A phenylalanine lies exposed on this target with acidic side chains clustered close by, so a binder here has to satisfy an aromatic ring and a good deal of negative charge together. The target is a PB1 domain-containing protein from Prunus, and the sequence shown may be one domain of it. PB1 domains are well known for pairing with one another through oppositely charged surfaces.

Target sequence: MSRLTILISYGGSWVHSTYTNGKTKGVLVPEKITLEELRNKVYDITNLDPNKYEITMKVIYDSTKNAWPVDIVDDDDVKFFITESILSSYKIPLCITLKQRQSNQQATIDFRQLPMSVDPNYLGEEEL

The phenylalanine is Phe80. Asp74, Asp76 and Asp77 lie just before it in sequence, and the helix that carries it continues through Ile82, Thr83, Glu84, Ile86 and Leu87. Tyr61, Asp62 and Val70 add a second patch, and Glu31 a further acidic point.

The binder is a 65-residue minibinder that meets this surface mainly with its first two helices.

Starting design: NRELERAAKFYKLFVRRTGAEVDENGDVTIPSEYVKRARKAVRVYKKMGFDSSLLKKAEAALAAQ

Co-folded model of the target and the binder:
């Protein structure tokens, strides 16, 4: 089974088309990794409770200033990401942001209580 | 629509990786200085299971080199 190292950046935030203030970890993954397997890897390395936090994964494939982050939301998106990571002369970071899942609580994220670095400026994306 | 967005993303990245020149009729040429890089990219795209008319045309253009 062919594997590659990908970069996962987490605990940062998006400022326009730049992911800033994150930590970055190299992670060995199969070339044929699925979306669900990739999400599980992210939860494992960030030590976040998937029942409390929903992750959002984005990449920028083009380094021009007009590039916009591309969402990774299905297996085809993962395939594109892996393929470009193989072909690129540099490691393309998979950039992670968090959304606190809605439960019976209406609290905002308290960064002092989180077990890992999270994007302090990102509380979630609008669902549909 | 997500299929159109995906196709546009593939087109842009493919052209960047291969140096392919695509005319208004969809005909593909690959400049000679890009041929080695384009062959590598085509091989990887095929290994990963991409299947598009653009990829097939680029493969044919490379075979004609």
């Amino acid at each position: 089974m062919s594997r590659l190292t990908i970069l996962i950046s987490y605990g940062g935030s998006w400022v326009h088309s730049t992911y800033t203030n994150g930590k970055t970890k190299g992670v060995l993954v199969p070339e044929k990794i699925t979306l669900e397997e990739l999400r599980n890897k992210v939860y494992d390395i960030t030590n976040l409770d998937p029942n409390k936090y929903e992750i959002t994964m984005k990449v920028i494939y083009d380094s021009t200033k007009n590039a916009w982050p591309v969402d990774i939301v299905d297996d085809d998106d993962v395939k594109f990401f892996i393929t470009e990571s193989i072909l690129s002369s540099y490691k393309i970071p998979l950039c992670i942001t968090l959304k606190q899942r809605q439960s019976n609580q209406q609290a905002t994220i308290d960064f002092r209580q989180l077990p890992m670095s999270v994007d302090p400026n990102y509380l979630g994306e609008e669902e549909l | 629509n997500r299929e159109l967005e995906r196709a546009a993303k593939f087109y842009k990245l493919f052209v960047r990786r291969t140096g392919a020149e695509v005319d208004e009729n969809g005909d593909v040429t690959i400049p000679s200085e890009y041929v080695k890089r384009a062959r590598k990219a085509v091989r990887v795209y095929k290994k990963m299971g991409f299947d598009s008319s653009l990829l097939k045309k680029a493969e044919a253009a490379l075979a004609a080199q």

Helix 1 brings a row of basic residues, with Phe10 and Leu13 among them. Helix 2 brings Ala41, Val44, Tyr45 and Met48, and Phe50 follows in a loop. Nobody has measured binding here: every structure and every outcome below is computed by a prediction model. Each step starts from the current lead, the best design so far.

## Step 1: Arg16Asp and Lys47Asp

Problem: In the starting design, Arg16 on helix 1 forms a salt bridge with target Asp62 and a side-chain hydrogen bond to the backbone of Tyr61. Lys47 on helix 2 forms a salt bridge with target Glu31. Two mutations turn both residues into aspartate. Is the double variant predicted to be worse at binding than the current lead?

Solution: Yes, predicted worse, so the starting design remains the lead. Asp16 now sits near Asp62 with the same charge, and Asp47 has only a slight contact with target Lys32. The likely reason is charge: two attractions to acidic residues are gone, and one is replaced by repulsion. The mutations come as a pair, so their shares can't be separated.

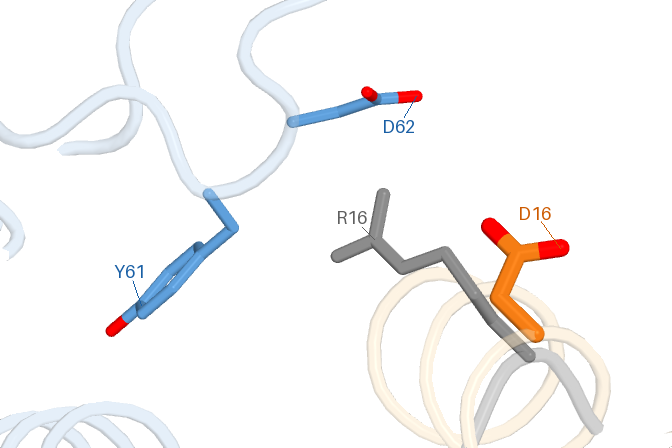
Close-up of Arg16Asp, with the old side chain in gray, the new one in orange and target residues Tyr61 and Asp62 in blue. Here and below, any dashes link polar atoms that lie close in one sampled model; the text follows the consensus of the predictions, so the two can differ.

## Step 2: Leu13Ile and Lys40Arg

Problem: Leu13 on helix 1 packs against target Tyr61 and Glu84. Lys40 on helix 2 only grazes Leu87. If Leu13 became isoleucine and Lys40 became arginine, would predicted binding suffer?

Solution: No, predicted binding would actually improve, and both mutations carry forward into a new lead. Ile13 packs on Tyr61 and Phe80. Arg40 packs on Leu87, and its side chain hydrogen-bonds to the backbone of Ile86. The unchanged Arg17 also gains a hydrogen bond to the backbone of Leu87, while losing its packing on Ser88. Arginine's larger, hydrogen-bonding side chain may help at position 40, but the pair doesn't show which mutation matters more.

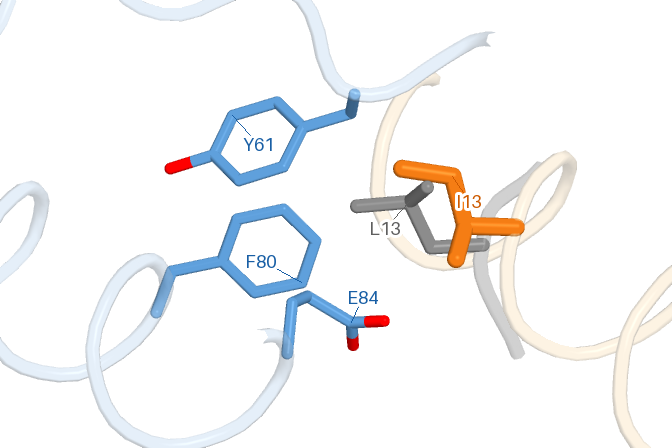
Close-up of Leu13Ile, with target residues Tyr61, Phe80 and Glu84.

## Step 3: Arg6Lys and Met48Gln

Problem: Arg6 on helix 1 forms salt bridges with Asp74 and Asp77 and packs on Asp76. Met48 on helix 2 packs on Ile82 and Thr83. One mutation keeps the positive charge at position 6; the other makes position 48 polar. Is the Arg6Lys and Met48Gln variant predicted to be the better binder here?

Solution: No, predicted worse, and the lead is unchanged. Lys6 still pairs with acids, now Asp74 and Asp76. Gln48 hydrogen-bonds to Glu31 and keeps Thr83 but loses Ile82. Nearby, Lys47 exchanges its salt bridge with Glu31 for a hydrogen bond from its own backbone to Lys32. A polar side chain probably suits the nonpolar Ile82 less well than methionine does, though the lysine may contribute too.

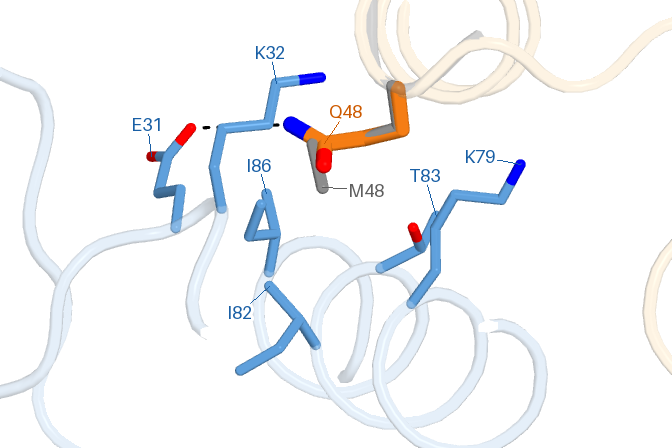
Close-up of Met48Gln, with target residues Glu31, Lys32, Lys79, Ile82, Thr83 and Ile86.

## Step 4: Tyr11Glu and Tyr34Asn

Problem: Tyr11 on helix 1 and Tyr34 on helix 2 have no steady contact with the target. The mutations make the first acidic and the second a smaller polar residue. Is this variant predicted to bind worse than the current lead?

Solution: Yes, it is predicted to be worse, and neither mutation is kept. Glu11 and Asn34 don't touch the target either. Contacts shift elsewhere: Ile13 gains packing on Glu84 and Arg17 on Ser88, while Lys9 loses Tyr61 and Arg17 loses its hydrogen bond to the backbone of Leu87. These mixed changes don't explain the result.

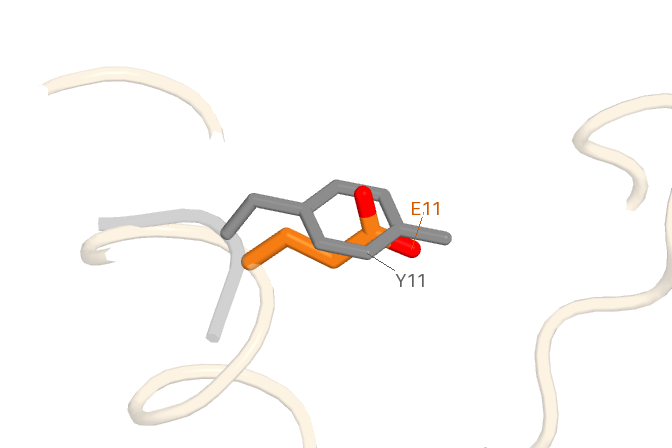
Close-up of Tyr11Glu, where no target residue is close enough to be drawn.

## Step 5: Glu21Leu and Leu62Val

Problem: Glu21 on the binder's short strand and Leu62 on helix 3 are likewise without steady target contacts. If Glu21 became leucine and Leu62 became valine, would the modelled binding suffer?

Solution: No, it would improve according to the prediction, and this pair becomes part of the current lead. The new residues still don't reach the target. Instead, Ile13 gains packing on Glu84, Tyr45 on Phe80 and Met48 on Lys79. Any benefit must therefore be indirect, and the contacts don't show how it arises or which mutation brings it.

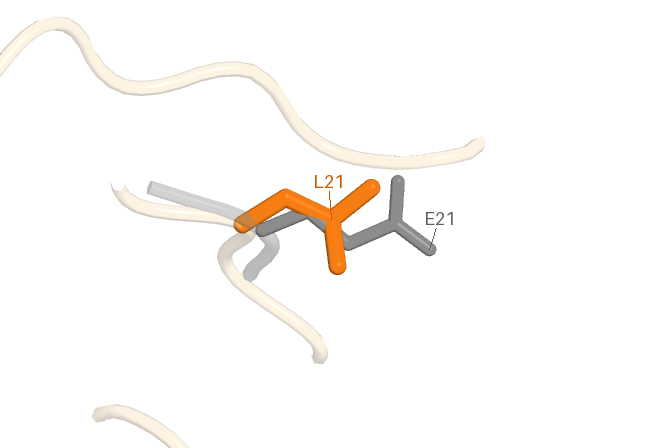
Close-up of Glu21Leu, where no target residue is close enough to be drawn.

## Step 6: Arg2Tyr

Problem: Arg2, near the start of helix 1, forms a salt bridge with target Asp77. The mutation replaces its positive charge with an uncharged aromatic ring. Is the Arg2Tyr variant predicted to be the better binder?

Solution: No, predicted far worse, so Arg2 stays. Tyr2 makes only a faint contact with Asp71. Arg6 picks up a salt bridge with Asp76, which evidently doesn't make up the difference in the prediction. The likely cause is the lost charge, since tyrosine can't form a salt bridge with Asp77.

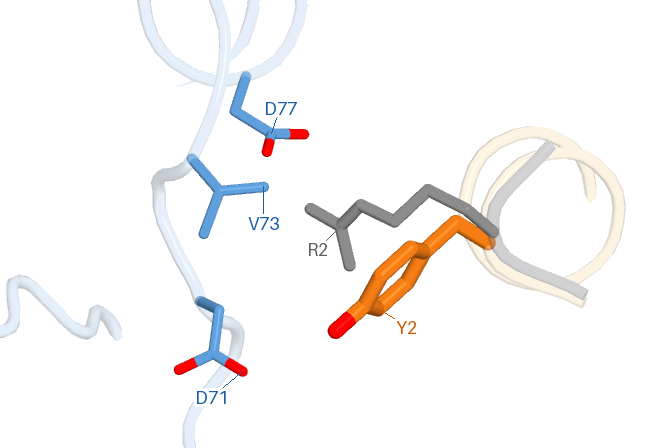
Close-up of Arg2Tyr, with target residues Asp71, Val73 and Asp77.

## Step 7: Phe10Asn

Problem: Phe10 on helix 1 packs directly on target Phe80, one aromatic residue against another. The mutation puts a small polar side chain in its place. Is the Phe10Asn variant worse at binding than the current lead, as predicted?

Solution: Yes, far worse by prediction, and Phe10 is retained. Asn10 still packs on Phe80, so the contact survives in name. Its quality probably doesn't: asparagine is smaller and polar, and offers an aromatic partner much less nonpolar surface.

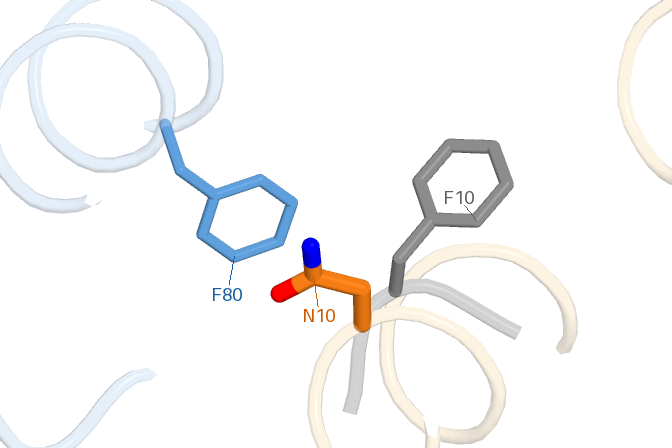
Close-up of Phe10Asn, with target residue Phe80.

## Step 8: Arg6Tyr

Problem: Arg6 again, this time changed alone. In the lead it bridges to Asp74 and Asp77 and packs on Asp76. If it became tyrosine, would predicted binding to the target suffer?

Solution: Yes, predicted binding would suffer badly, and the lead stands. Tyr6 has only slight contacts with Asp76, Asp77 and Phe80. Arg17 gains packing on Glu84 and Ser88, while Ile13 loses Glu84. As at position 2, the plainest inference is that an uncharged ring can't replace a positive charge among these aspartates.

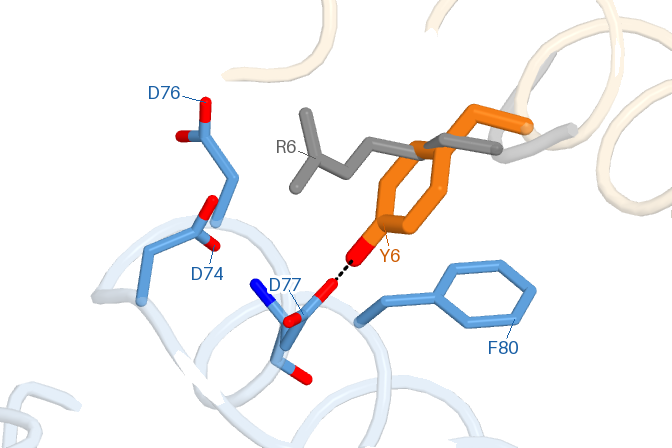
Close-up of Arg6Tyr, with target residues Asp74, Asp76, Asp77 and Phe80.

## Step 9: Arg40Trp

Problem: Arg40 packs on Leu87 while its side chain hydrogen-bonds to the backbone of Ile86. Tryptophan is large and mostly nonpolar. Is the Arg40Trp variant predicted to be the better binder here?

Solution: No, predicted far worse, and Arg40 remains. Trp40 keeps the packing on Leu87 but not the hydrogen bond to Ile86. Farther away, Arg6 loses its packing on Asp76 and Ile13 its packing on Glu84. The missing polar contact is a likely part of the reason; nonpolar bulk over Leu87 doesn't appear to be enough.

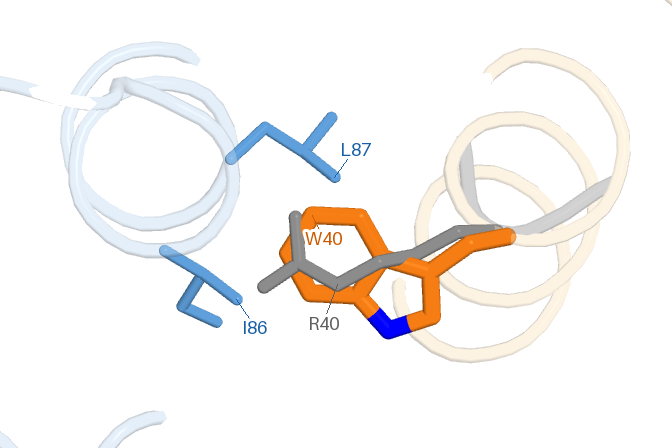
Close-up of Arg40Trp, with target residues Ile86 and Leu87.

## Step 10: Arg2Val and Tyr45Asn

Problem: Arg2 holds its salt bridge with Asp77. Tyr45 on helix 2 packs on Phe80, Thr83 and Leu87 and hydrogen-bonds to Glu84. The mutations give valine at position 2 and asparagine at position 45. Is the double variant predicted to be worse than the current lead?

Solution: Yes, much worse in the prediction, so both original residues stay. Val2 has no steady target contact, and Asn45 only brushes Thr83 and Leu87. Met48 also loses Lys79. A lost charge and a lost aromatic ring both plausibly hurt, but this pair can't divide the effect between them.

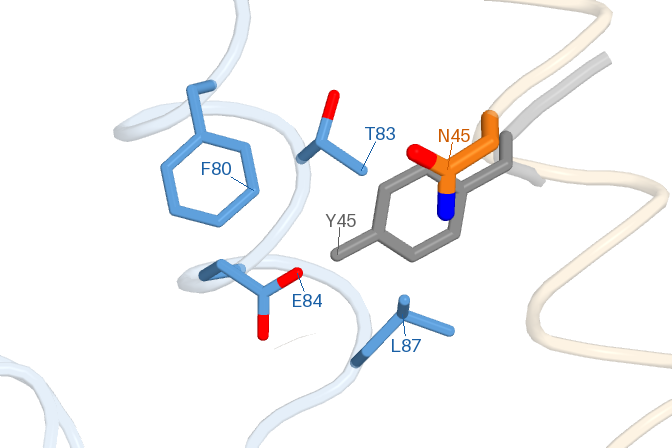
Close-up of Tyr45Asn, with target residues Phe80, Thr83, Glu84 and Leu87.

## Step 11: Lys9Arg

Problem: Lys9 on helix 1 packs on Phe80 in the current lead. The mutation keeps the positive charge but brings a larger side chain. If Lys9 became arginine, would the expected binding suffer?

Solution: No, it is expected to improve, and Arg9 joins the lead. Arg9 packs on Tyr61 and Val70 as well as Phe80. The likely reason is size: arginine can cover more of this surface while keeping the charge. As a single mutation, it gets the credit directly.

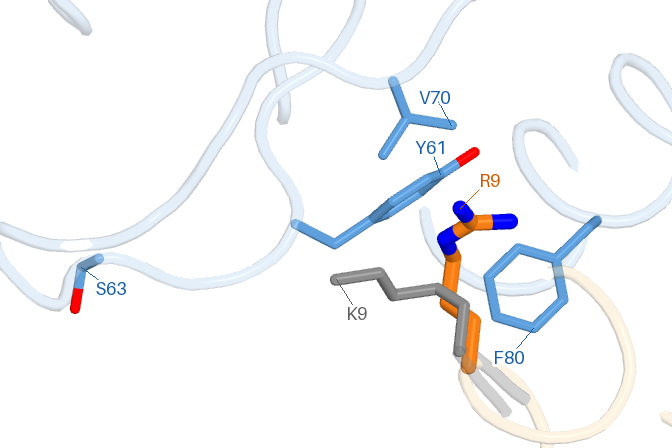
Close-up of Lys9Arg, with target residues Tyr61, Ser63, Val70 and Phe80.

## Step 12: Ala41Met

Problem: Ala41 on helix 2 is a small residue packed on target Leu87. Methionine is also nonpolar, but much longer. Is the Ala41Met variant predicted to be the better binder?

Solution: No, predicted worse, and Ala41 is kept. Met41 still packs on Leu87, but Phe10 loses its packing on Phe80, and Arg17 loses both its packing on Leu87 and its hydrogen bond to that residue's backbone. Arg2 gains a salt bridge with Asp74. The extra bulk may crowd neighboring contacts.

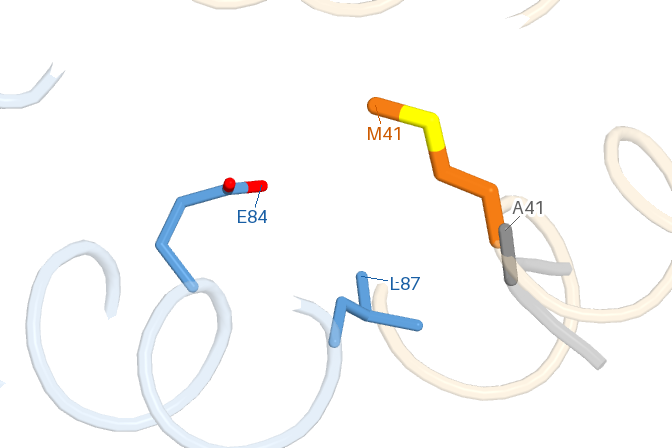
Close-up of Ala41Met, with target residues Glu84 and Leu87.

## Step 13: Tyr45Asp and Phe50Tyr

Problem: Tyr45 packs on Phe80, Thr83 and Leu87 and hydrogen-bonds to Glu84. Phe50, in the loop after helix 2, packs on Lys79, Phe80 and Thr83. The mutations place an acid at 45 and add a hydroxyl at 50. Is this variant predicted to bind worse than the lead?

Solution: Yes, predicted worse, and neither change is adopted. Asp45 lies close to Glu84 with the same charge. Tyr50 keeps all three of the old contacts and adds a side-chain hydrogen bond to the backbone of Phe80. Ile13 loses Glu84, and Arg17 loses its hydrogen bond to Leu87. Repulsion at Glu84 is the likelier problem, but Phe50Tyr isn't tested alone.

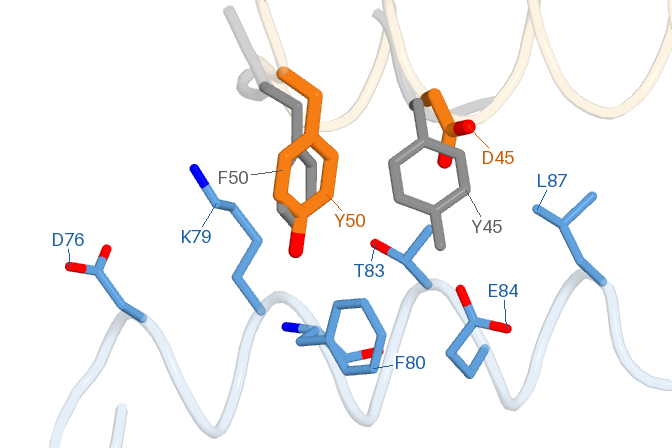
Close-up of Phe50Tyr and Tyr45Asp, with target residues Asp76, Lys79, Phe80, Thr83, Glu84 and Leu87.

## Step 14: Arg6Lys and Ile13Ala

Problem: Arg6 bridges to Asp74 and Asp77. Ile13 packs on Tyr61, Phe80 and Glu84. One mutation keeps the charge at position 6, and the other trims position 13 to a small side chain. If both were made, would predicted binding suffer?

Solution: No, it would hold about steady in the prediction, and the lead stays as it is. Lys6 bridges to Asp74 and Asp76, while Ala13 keeps only Phe80. Arg2 gains a salt bridge with Asp74 and Arg17 gains packing on Ser88. Against that, Phe10 loses Phe80, Arg16 loses Asp62 and Arg17 loses its hydrogen bond to Leu87. Those losses would suggest a weaker design, so the contacts don't explain the tie.

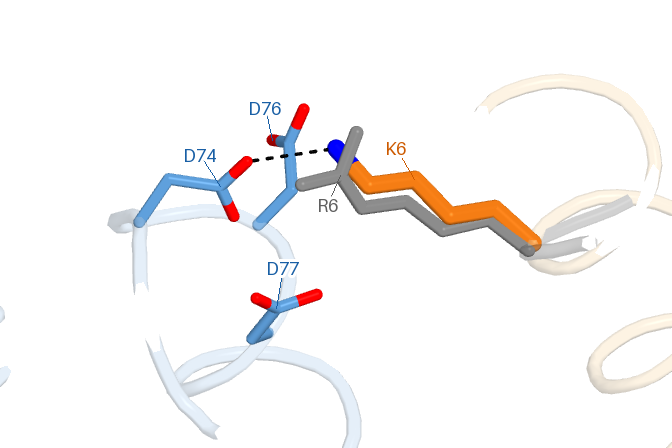
Close-up of Arg6Lys, with target residues Asp74, Asp76 and Asp77.

## Step 15: Tyr45Phe

Problem: This mutation removes only the hydroxyl from Tyr45 and leaves the ring. The tyrosine packs on Phe80, Thr83 and Leu87 and hydrogen-bonds to Glu84. Is the Tyr45Phe variant predicted to be the better binder here?

Solution: No, predicted far worse, and Tyr45 stays. Phe45 packs on Thr83 and Leu87 but loses Phe80 and the hydrogen bond to Glu84. Arg17 trades its hydrogen bond to Leu87 for packing on Ser88, and Arg40 loses its packing on Leu87. Since only the hydroxyl is removed, its polar contact with Glu84 probably matters a good deal.

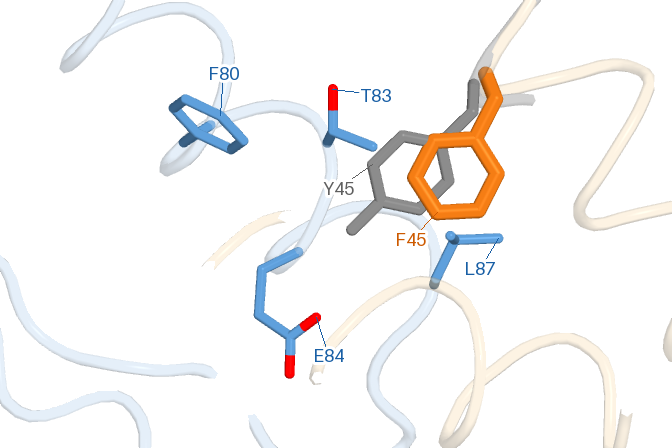
Close-up of Tyr45Phe, with target residues Phe80, Thr83, Glu84 and Leu87.

## Step 16: Arg9Phe and Ile13Leu

Problem: Arg9 packs on Tyr61, Val70 and Phe80, and Ile13 on Tyr61, Phe80 and Glu84. The mutations put an aromatic ring at 9 and return leucine to 13. Is the double variant worse than the current lead in predicted binding?

Solution: Yes, far worse as predicted, and neither mutation is kept. Phe9 packs only on Val70, and Leu13 only on Glu84. Lys12 loses its salt bridge with Asp62, Arg17 its hydrogen bond to Leu87, and Arg40 its packing on Leu87. Arg6 gains a salt bridge with Asp76, Arg16 gains packing on Asp62, and Arg17 on Ser88. Losing positive charge at position 9 may contribute, but the pair hides each mutation's share.

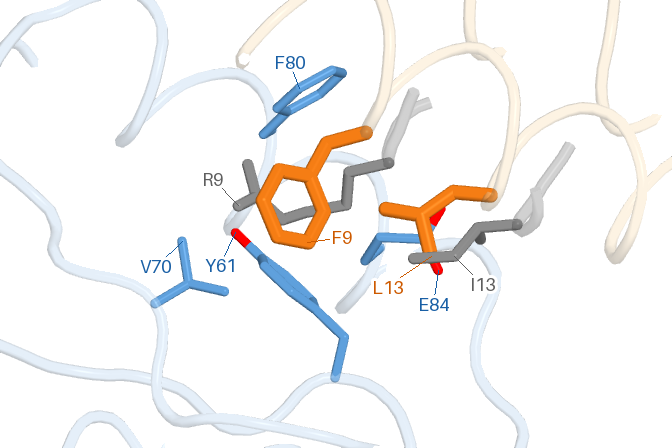
Close-up of Arg9Phe and Ile13Leu, with target residues Tyr61, Val70, Phe80 and Glu84.

## Step 17: Tyr45Arg and Met48Val

Problem: Tyr45 packs on Phe80, Thr83 and Leu87 and hydrogen-bonds to Glu84. Met48 packs on Glu31, Lys79, Ile82 and Thr83. The mutations give a long, charged side chain at 45 and a shorter nonpolar one at 48. If both were made, would predicted binding suffer?

Solution: Yes, predicted binding would suffer severely, and the lead is unchanged. The model doesn't place this variant on the target reliably enough for its new contacts to be read. The loss of the aromatic ring at 45 is one possible reason, but nothing here separates it from the change at 48.

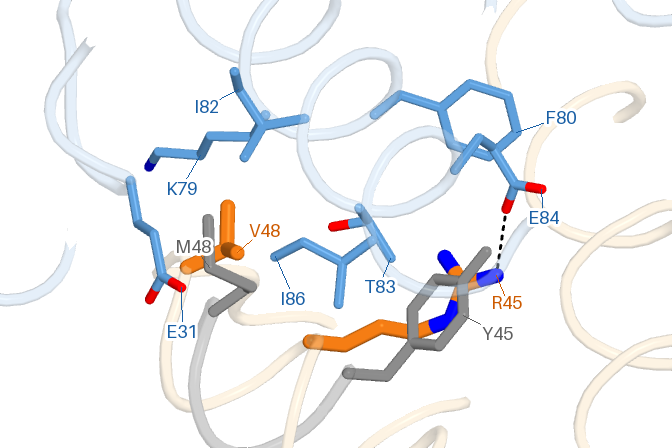
Close-up of Met48Val and Tyr45Arg, with target residues Glu31, Lys79, Phe80, Ile82, Thr83, Glu84 and Ile86.

## The overall best design

The best design is the lead from step 11. It carries Lys9Arg, Leu13Ile, Glu21Leu, Lys40Arg and Leu62Val, and is predicted to bind far better than the starting design.

Final design: NRELERAARFYKIFVRRTGALVDENGDVTIPSEYVKRARRAVRVYKKMGFDSSLLKKAEAAVAAQ

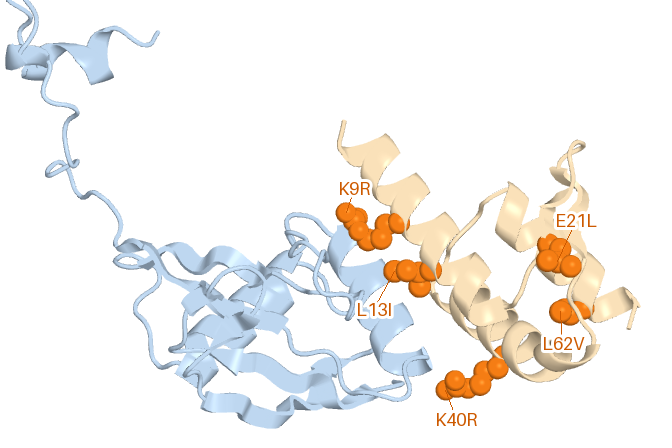
The whole final complex, with the target in pale blue, the binder in pale orange and the side chains that differ from the start as orange spheres.

## What this target wants from a binder

The predictions favor positive charge along helix 1, facing the target's acids. Arg2 is the clearest case beside Asp77, and Arg6 beside Asp74 and Asp77. Tyrosine fails badly at either position, while lysine at 6 may be tolerable, having been tried only in pairs. At position 9, arginine is favored over lysine. Acids facing Asp62 or Glu84 look unwise, although those tests were also paired.

Phe80 wants a real aromatic partner at position 10; asparagine there is predicted to be far worse. Position 45 wants tyrosine in full, with its ring and its hydroxyl, because phenylalanine alone falls far short. Near Leu87, small Ala41 is preferred to methionine, and Arg40 to tryptophan. Methionine remains the safest choice at 48, but its replacements were never isolated.

Some positions stay open. Isoleucine at 13 belongs to the best design, yet alanine there, combined with Arg6Lys, is predicted to do about as well. Phe50Tyr deserves a separate test. Residues away from the interface need care too: changes at 11 and 34 accompany a loss, and changes at 21 and 62 a gain, without any direct contact to explain either.